# Mutating a nanobody against a plasmid stabilization system protein

The target is a plasmid stabilization system protein from Gammaproteobacteria, possibly a single domain of it.

Target sequence: MRFEYSFAFRDQLHDRFYYLARHIGQIATQELLDSFIAGFEGRVNGHPESTPLCIEAADLGFTTYHDYVDPKLQLRAIYRFSESEGIVYPLLFLSTKQSIRQALIQYCLRQ

Starting nanobody, numbered sequentially along the chain: EVQLVESGGGVVQPGGSLRLSCVASRITSKFSSMAWYRQTPGNQRDWLATINIGGANSYADSVKGRFTVSRDNAKNTVYLQMNSLRPEDTALYYCRDQARDYWGQGTLVTVSS

Structure prediction before any mutation:
Amino acid sequence: MRFEYSFAFRDQLHDRFYYLARHIGQIATQELLDSFIAGFEGRVNGHPESTPLCIEAADLGFTTYHDYVDPKLQLRAIYRFSESEGIVYPLLFLSTKQSIRQALIQYCLRQ
Amino acid sequence: EVQLVESGGGVVQPGGSLRLSCVASRITSKFSSMAWYRQTPGNQRDWLATINIGGANSYADSVKGRFTVSRDNAKNTVYLQMNSLRPEDTALYYCRDQARDYWGQGTLVTVSS
Repeated sequence: MRFEYSFAFRDQLHDRFYYLARHIGQIATQELLDSFIAGFEGRVNGHPESTPLCIEAADLGFTTYHDYVDPKLQLRAIYRFSESEGIVYPLLFLSTKQSIRQALIQYCLRQ
Repeated sequence: EVQLVESGGGVVQPGGSLRLSCVASRITSKFSSMAWYRQTPGNQRDWLATINIGGANSYADSVKGRFTVSRDNAKNTVYLQMNSLRPEDTALYYCRDQARDYWGQGTLVTVSS
């Protein structure tokens, strides 16, 4: 399965790295974030529609966005799947404490 | 921080084969999706192949059946096996960590008589 990560997702991942590295160190942070990405890609690979639809995105008119949550890490990826291209587009990387709606609005304004 | 280093490029005759390697600098890094791209002068980088943790590989139509991606997690290495090479495969070849957007410096492949 091909993945095409958005700039917003990558920026958010880098921002999270800097935040966590100050608290648990660079090595532990790298392992934690690598574990999240591996879990996300492993879940979505071959089964891109197996996760719940993102309700906040549907409320904004985006009815094909999905919400992947790692409950141990309290991290999430908001993504869409293009069936015609066979590509997963991870759009946003967030903690479960962040507002999905606000993050989606900011993402859409930058497009 | 992860650094990616491509190697295995060189000069080969049409119909020949090369195997490219992409080594990640951190031995303890877990792999996410890794991809191979190539670039000719004056053009954008073209996607060629992706290798996922879950095992399923993806290929651009231009290289299906000729190129194969694989990985060796013990060596933190991803490979691109290139067979039946053609002059149009002449390019600078890059590997990419898709989630982090890390790129190597590239390895040059030249296919000529």

Every structure and binding outcome here is a computed prediction, with no experiment behind it.

Mutant 1. Ser33→Ala + Ile53→Leu in the binder is expected to lower affinity for the target. The first mutation removes a hydroxyl from CDR1, and the second moves the branch point of a hydrophobic side chain in CDR2. Neither the starting design nor this mutant docks reliably, so there are no contacts to explain the drop. The starting design remains the parent sequence, the best so far and the one the next mutant is built on.

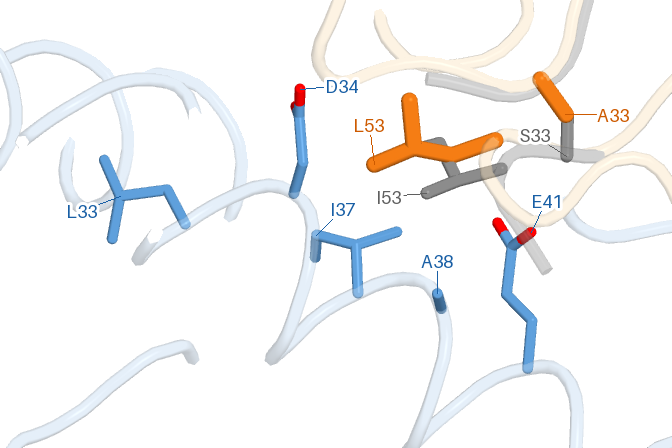
Ser33→Ala + Ile53→Leu near target Asp34, Ile37, Ala38 and Glu41, with the old binder laid onto the new pose, old side chains in gray, new ones in orange and target residues in blue. Dashes in these pictures mark polar contacts in a single prediction; the text counts only contacts that most of the models share.

Mutant 2. Introduced into this binder, Ala99→Gly + Arg100→Lys is a predicted setback for binding. Both sit in CDR3, where glycine adds flexibility and lysine keeps the positive charge. The binder's placement is still uncertain, which leaves the cause open, and both mutations are dropped.

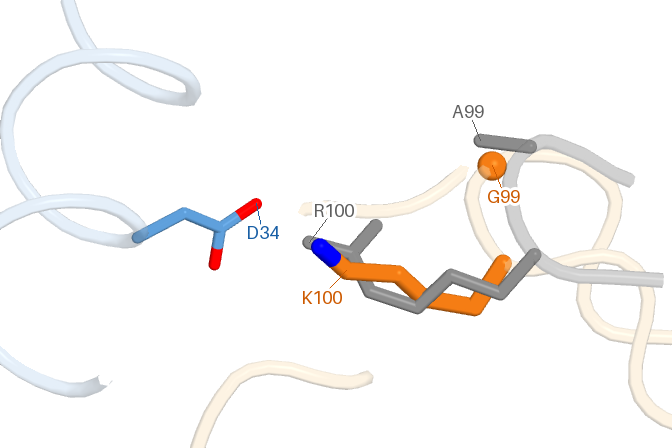
Ala99→Gly + Arg100→Lys and target Asp34, with the old binder laid onto the new pose.

Mutant 3. Next to the parent sequence, the Ser32→Gly + Ala99→Leu mutant is predicted to bind the target better. A credible complex now emerges. Leu99 in CDR3 rests against the target's Tyr5, Phe9 and Leu13, while Gly32 in CDR1 only grazes Ile37 and Glu41. Leucine suits that hydrophobic patch and reaches farther than alanine, so it plausibly acts as an anchor, though the glycine may also help by making room. Both mutations join the parent sequence.

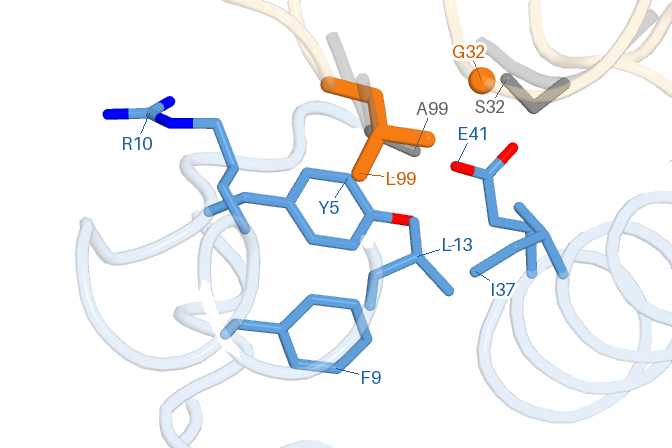
Ser32→Gly + Ala99→Leu beside target Tyr5, Phe9, Leu13, Ile37 and Glu41.

Mutant 4. Phe31→Leu + Arg100→Trp is predicted to leave this binder better able to bind the target. In CDR1, Phe31 lies against the target's Leu13, Gln30 and Asp34, whereas Leu31 finds no lasting partner. In CDR3, Arg100 merely brushes the target's Arg10, but Trp100 settles onto Leu13 and His14. Trading a positive charge near another arginine for a broad aromatic face could outweigh the lost CDR1 packing, although the two mutations are not tested apart. Both are kept.

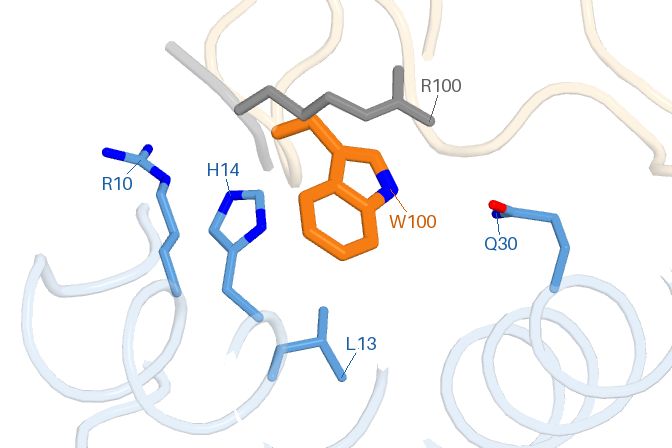
Arg100→Trp with target Arg10, Leu13, His14 and Gln30.

Mutant 5. Ser29→His + Ser58→Asp is expected to raise the binder's affinity for the target. In CDR1, Ser29 hydrogen-bonds to the target's Asp34, and His29 gives that up without a stable replacement. In CDR2, a faint contact between Ser58 and the target's Arg2 becomes an equally faint one between Asp58 and Met1. A negative charge may suit the neighborhood of Arg2, but no salt bridge appears, and the contacts do not explain the gain. The pair is carried forward.

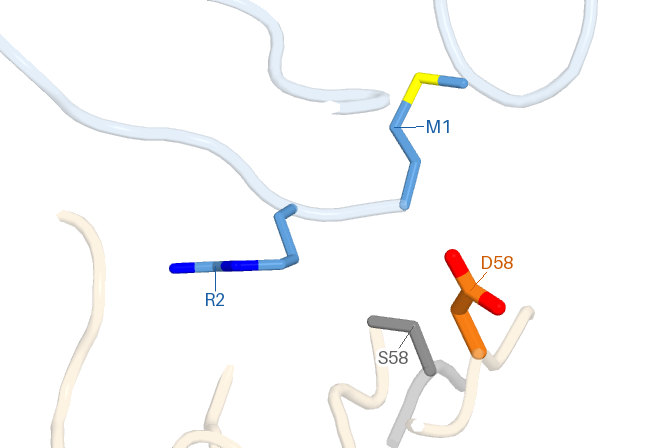
Ser58→Asp near target Met1 and Arg2.

Mutant 6. Introduced into the parent sequence, Asn52→Ile + Ile53→Val is a roughly neutral change for predicted binding. In CDR2, Asn52's hydrogen bond to the target's Asn45 gives way to Ile52 packing on the same residue. Val53 sits on the target's Ala38 as Ile53 does, and the binder's His29 picks up contact with Gln30. These look like even trades, and the parent sequence stays as it is.

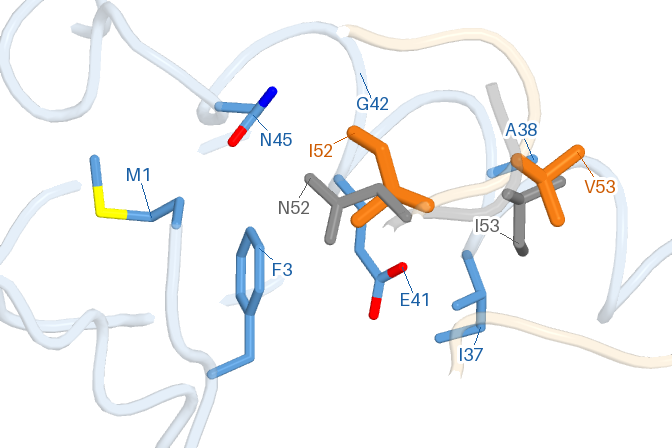
Asn52→Ile + Ile53→Val among target Met1, Ile37, Ala38, Glu41 and Asn45.

Mutant 7. The Asn57→Thr mutant is predicted to bind the target about as well as the parent sequence. Neither side chain at this CDR2 position keeps in touch with the target, so swapping one small polar residue for another probably has little to disturb. Asn57 stays.

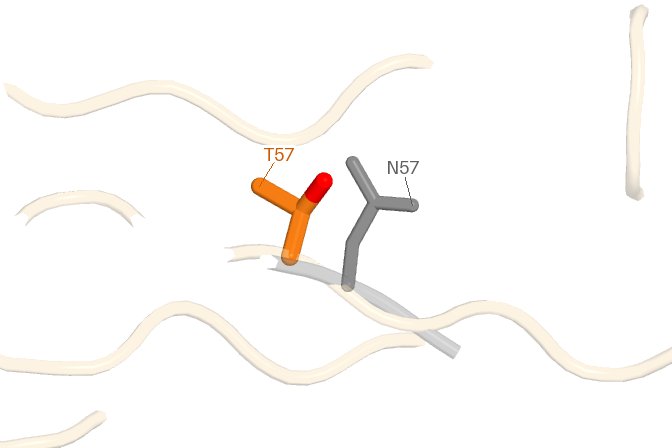
Asn57→Thr, with no target residue close enough to be drawn.

Mutant 8. Ser33→Met + Leu99→Phe is predicted to leave this binder far less able to bind the target. In the parent sequence, Ser33 hydrogen-bonds to the target's Glu41. Leu99 nestles among Tyr5, Phe9, Leu13 and Ile37, with a backbone hydrogen bond to Arg10. The mutant no longer has a dependable binding mode. Methionine cannot replace the serine hydroxyl, and phenylalanine may be too bulky for leucine's place, so either could be responsible. Neither is kept.

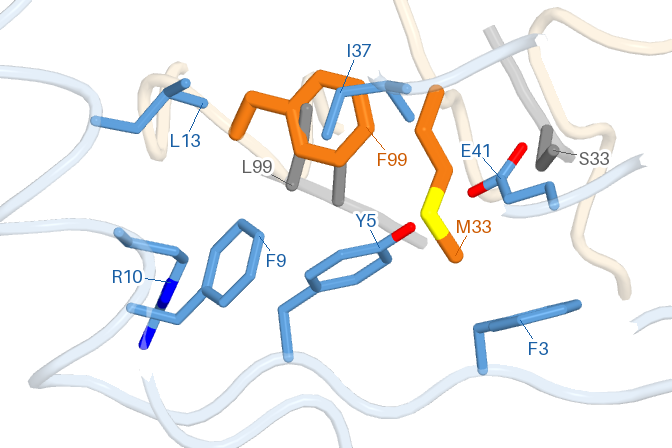
Ser33→Met + Leu99→Phe with target Tyr5, Phe9, Arg10, Leu13, Ile37 and Glu41.

Mutant 9. Gln98→Tyr in the binder is expected to raise affinity for the target greatly. Gln98 in CDR3 only skims the target's Met1, Arg2, Phe3, Tyr5 and Arg10. Tyr98 packs against Arg2, Phe3 and Tyr5, and its backbone hydrogen-bonds to Arg10. The ring seems to fill space that glutamine leaves open, meeting two aromatic neighbors and the long arm of an arginine. Other loops gain too: His29 leans on the target's Gln30, the Lys30 backbone bonds to Asp34, and Asn52 bonds to the backbone of Met1. This single mutation appears to seat the whole binder more snugly, and it enters the parent sequence.

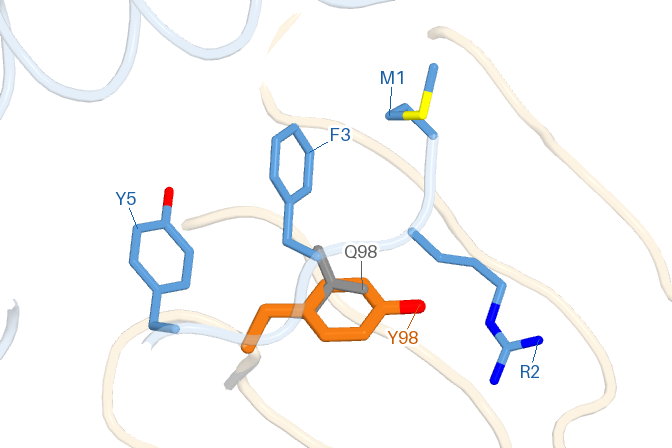
Gln98→Tyr beside target Met1, Arg2, Phe3 and Tyr5.

Mutant 10. Introduced into this binder, Thr50→Gly is a major setback for predicted binding. Thr50 in CDR2 makes only glancing contact with the target's Met1 and Arg2, yet with glycine the complex cannot be placed reliably. Such light contact hardly explains so large a loss. Threonine is β-branched and favors strand structure, so it may be supporting the binder's own shape. Thr50 stays.

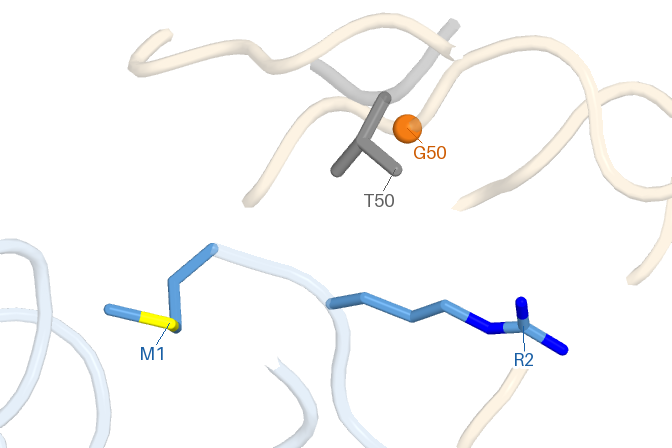
Thr50→Gly near target Met1 and Arg2.

Mutant 11. Next to the parent sequence, Thr50→Ser + Arg96→Gln is predicted to bind much worse. Ser50 loses threonine's light touch on the target. Arg96 in CDR3 forms a salt bridge with the target's Glu4, despite sitting near the like-charged Arg10, while Gln96 only brushes Arg10. The binder's Trp100 gains packing on His14 and Phe17, and Asp101 pairs with Arg10, but His29, Lys30 and Asn52 lose their contacts with Gln30, Asp34 and Met1. The missing salt bridge is a likely cost, though position 50 is sensitive on its own. Both mutations are discarded.

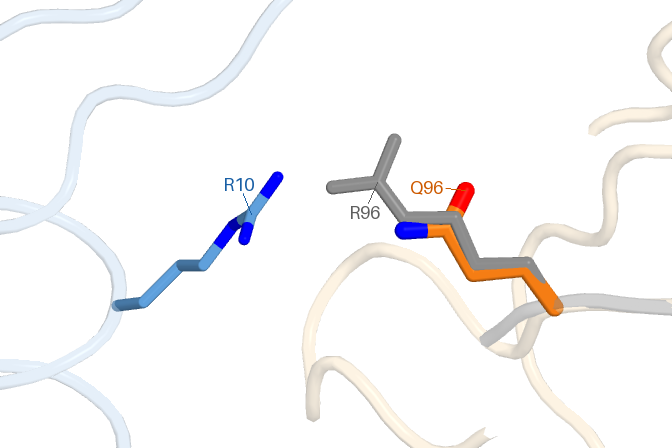
Arg96→Gln and target Arg10, with the old binder laid onto the new pose.

Mutant 12. His29→Asn + Asp58→Phe is predicted to leave the binder much less able to bind. In the parent sequence, His29 rests on the target's Gln30 and Asp58 grazes Met1, but the mutant has no trustworthy docking. Losing the histidine ring could matter, as could replacing a small acid with a bulky hydrophobic group. The two effects cannot be separated, and the parent sequence is unchanged.

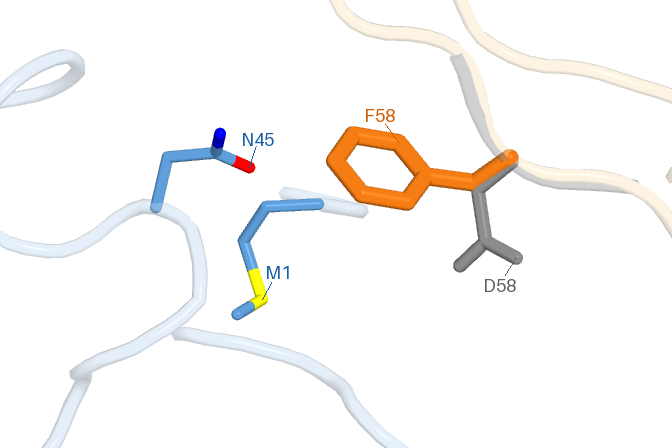
Asp58→Phe near target Met1 and Asn45, with the mutant laid onto the earlier design's pose.

Mutant 13. His29→Tyr + Ala56→Gly is expected to lower affinity for the target. Tyr29 does not maintain histidine's packing on the target's Gln30, and the neighboring Lys30 loses its backbone bond to Asp34. In CDR2, Gly56 skims the target's Asn45 just as alanine does. The visible losses are in CDR1, suggesting that the larger ring fits poorly, although glycine could also loosen CDR2. Neither mutation is adopted.

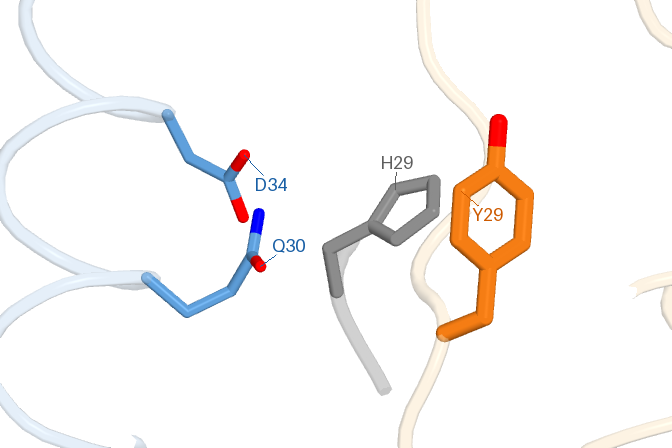
His29→Tyr with target Gln30 and Asp34.

Mutant 14. Introduced together, Thr50→Glu + Tyr98→Glu is a large predicted setback for binding. Glu50 only grazes the target's Arg2 and Phe3. Glu98 gives up tyrosine's packing and backbone bond, leaving a faint contact with Arg10. The binder shifts: Thr28 meets the target's Glu31 and His29 hydrogen-bonds to Gln30 and Asp34, but framework Trp47 leaves Arg2, Ile53 leaves Ile37, and the Arg96 salt bridge to Glu4 breaks. Acids might look attractive near two arginines, yet neither forms a salt bridge, and a carboxylate is probably a poor partner for the aromatic surface here. The parent sequence stands.

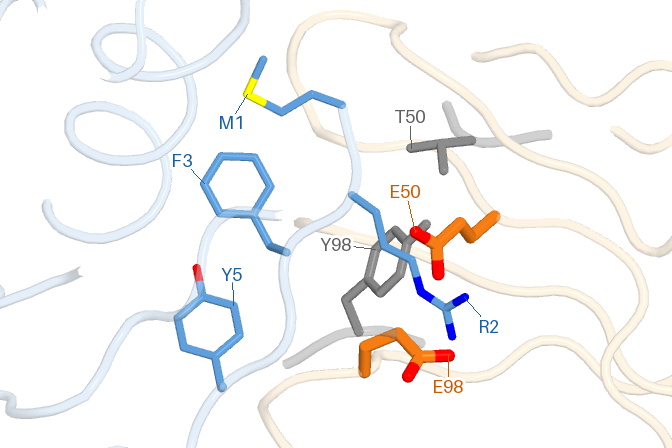
Thr50→Glu + Tyr98→Glu beside target Met1, Arg2, Phe3 and Tyr5.

Mutant 15. Compared with the parent sequence, the Lys30→Asn mutant is predicted to bind worse. The backbone bond from this CDR1 position to the target's Asp34 survives. In CDR2, Thr50 gains packing on Met1, Asn52 moves from packing on Met1 to packing and hydrogen bonding with Asn45, and Ile53 loses Ile37. Lysine's charge may be useful near the acidic Asp34, or the small rearrangement may be costly, and the contacts do not settle which. Lys30 stays.

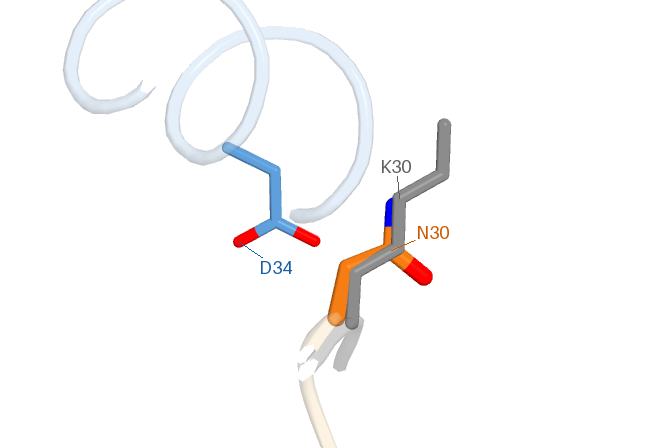
Lys30→Asn next to target Asp34.

Mutant 16. Asp58→Asn + Asp101→Gly is predicted to leave this binder far less able to bind the target. Asp58 in CDR2 and Asp101 in CDR3 lie only loosely against the target's Met1 and Arg10, respectively, yet the mutant's placement becomes unreliable. Removing two negative charges may weaken attraction to the target's nearby arginines, and glycine may unsettle CDR3. The sparse contacts confirm neither idea, and both aspartates are retained.

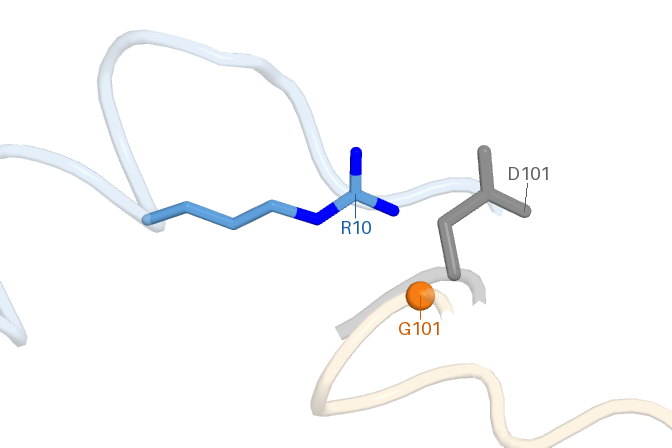
Asp101→Gly and target Arg10, with the mutant laid onto the earlier design's pose.

Mutant 17. Ser33→Phe + Tyr98→Leu is expected to lower affinity sharply. No convincing complex remains. Phe33 puts a large ring where a small hydroxyl bonds to the target's Glu41, while Leu98 lacks the flat face that tyrosine presents to Arg2, Phe3 and Tyr5. Either change could account for the loss, and neither is kept.

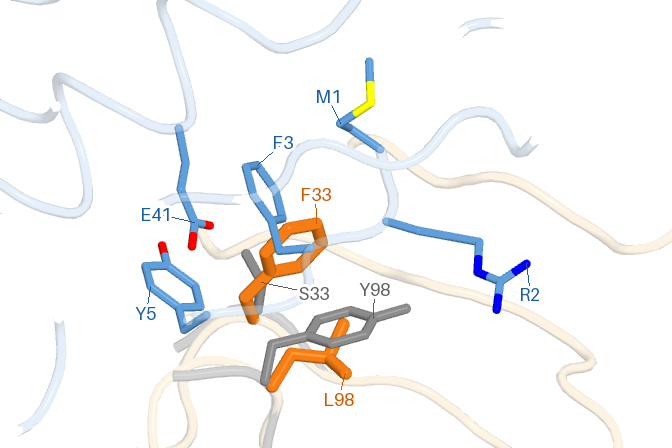
Ser33→Phe + Tyr98→Leu with target Arg2, Phe3, Tyr5 and Glu41, the mutant laid onto the earlier design's pose.

The best design overall is mutant 9, which carries Ser29→His + Phe31→Leu + Ser32→Gly + Ser58→Asp + Gln98→Tyr + Ala99→Leu + Arg100→Trp. It has a confidently modelled interface and is predicted to bind far better than the starting design.

Final sequence: EVQLVESGGGVVQPGGSLRLSCVASRITHKLGSMAWYRQTPGNQRDWLATINIGGANDYADSVKGRFTVSRDNAKNTVYLQMNSLRPEDTALYYCRDYLWDYWGQGTLVTVSS

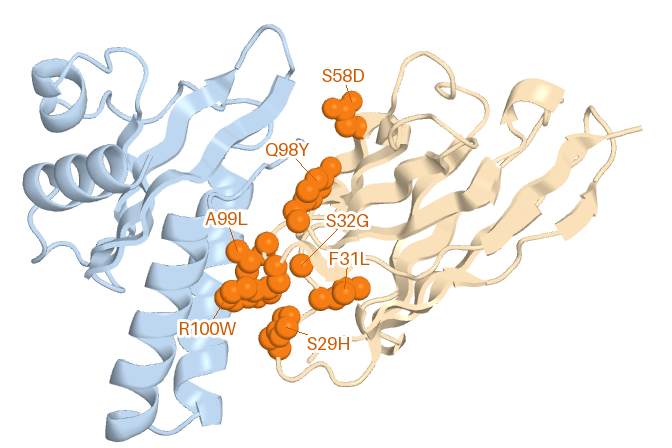
The final complex, with the target in pale blue, the binder in pale orange and the side chains that differ from the start as orange spheres.

For this target, the predictions favor a CDR3 with aromatic and hydrophobic side chains at its center. Tyr98 covers the target's Arg2, Phe3 and Tyr5, Leu99 fits among Tyr5, Phe9, Leu13 and Ile37, and Trp100 lies on Arg10 and Leu13. The backbones of residues 98 and 99 also hydrogen-bond to Arg10. The case for the aromatic ring at 98 is the clearest, since it is the only one of the three introduced alone.

Around that center, the favored binder has a positive Arg96 for the target's Glu4, a small hydroxyl at 33 for Glu41, His29 against Gln30, and Lys30 beside Asp34. Framework Trp47 packs on Arg2, Asn52 meets Met1, and hydrophobic Ile53 covers Ile37 and Ala38. Positions 52, 53 and 57 show some tolerance for substitution.

The predictions argue against replacing Thr50, light as its contacts are, and against asparagine at 30. With less certainty, because these mutations come in pairs, they also disfavor bulky residues at 33, phenylalanine at 99, glutamate or leucine at 98, asparagine or tyrosine at 29, and removing the charges at 58, 96 and 101.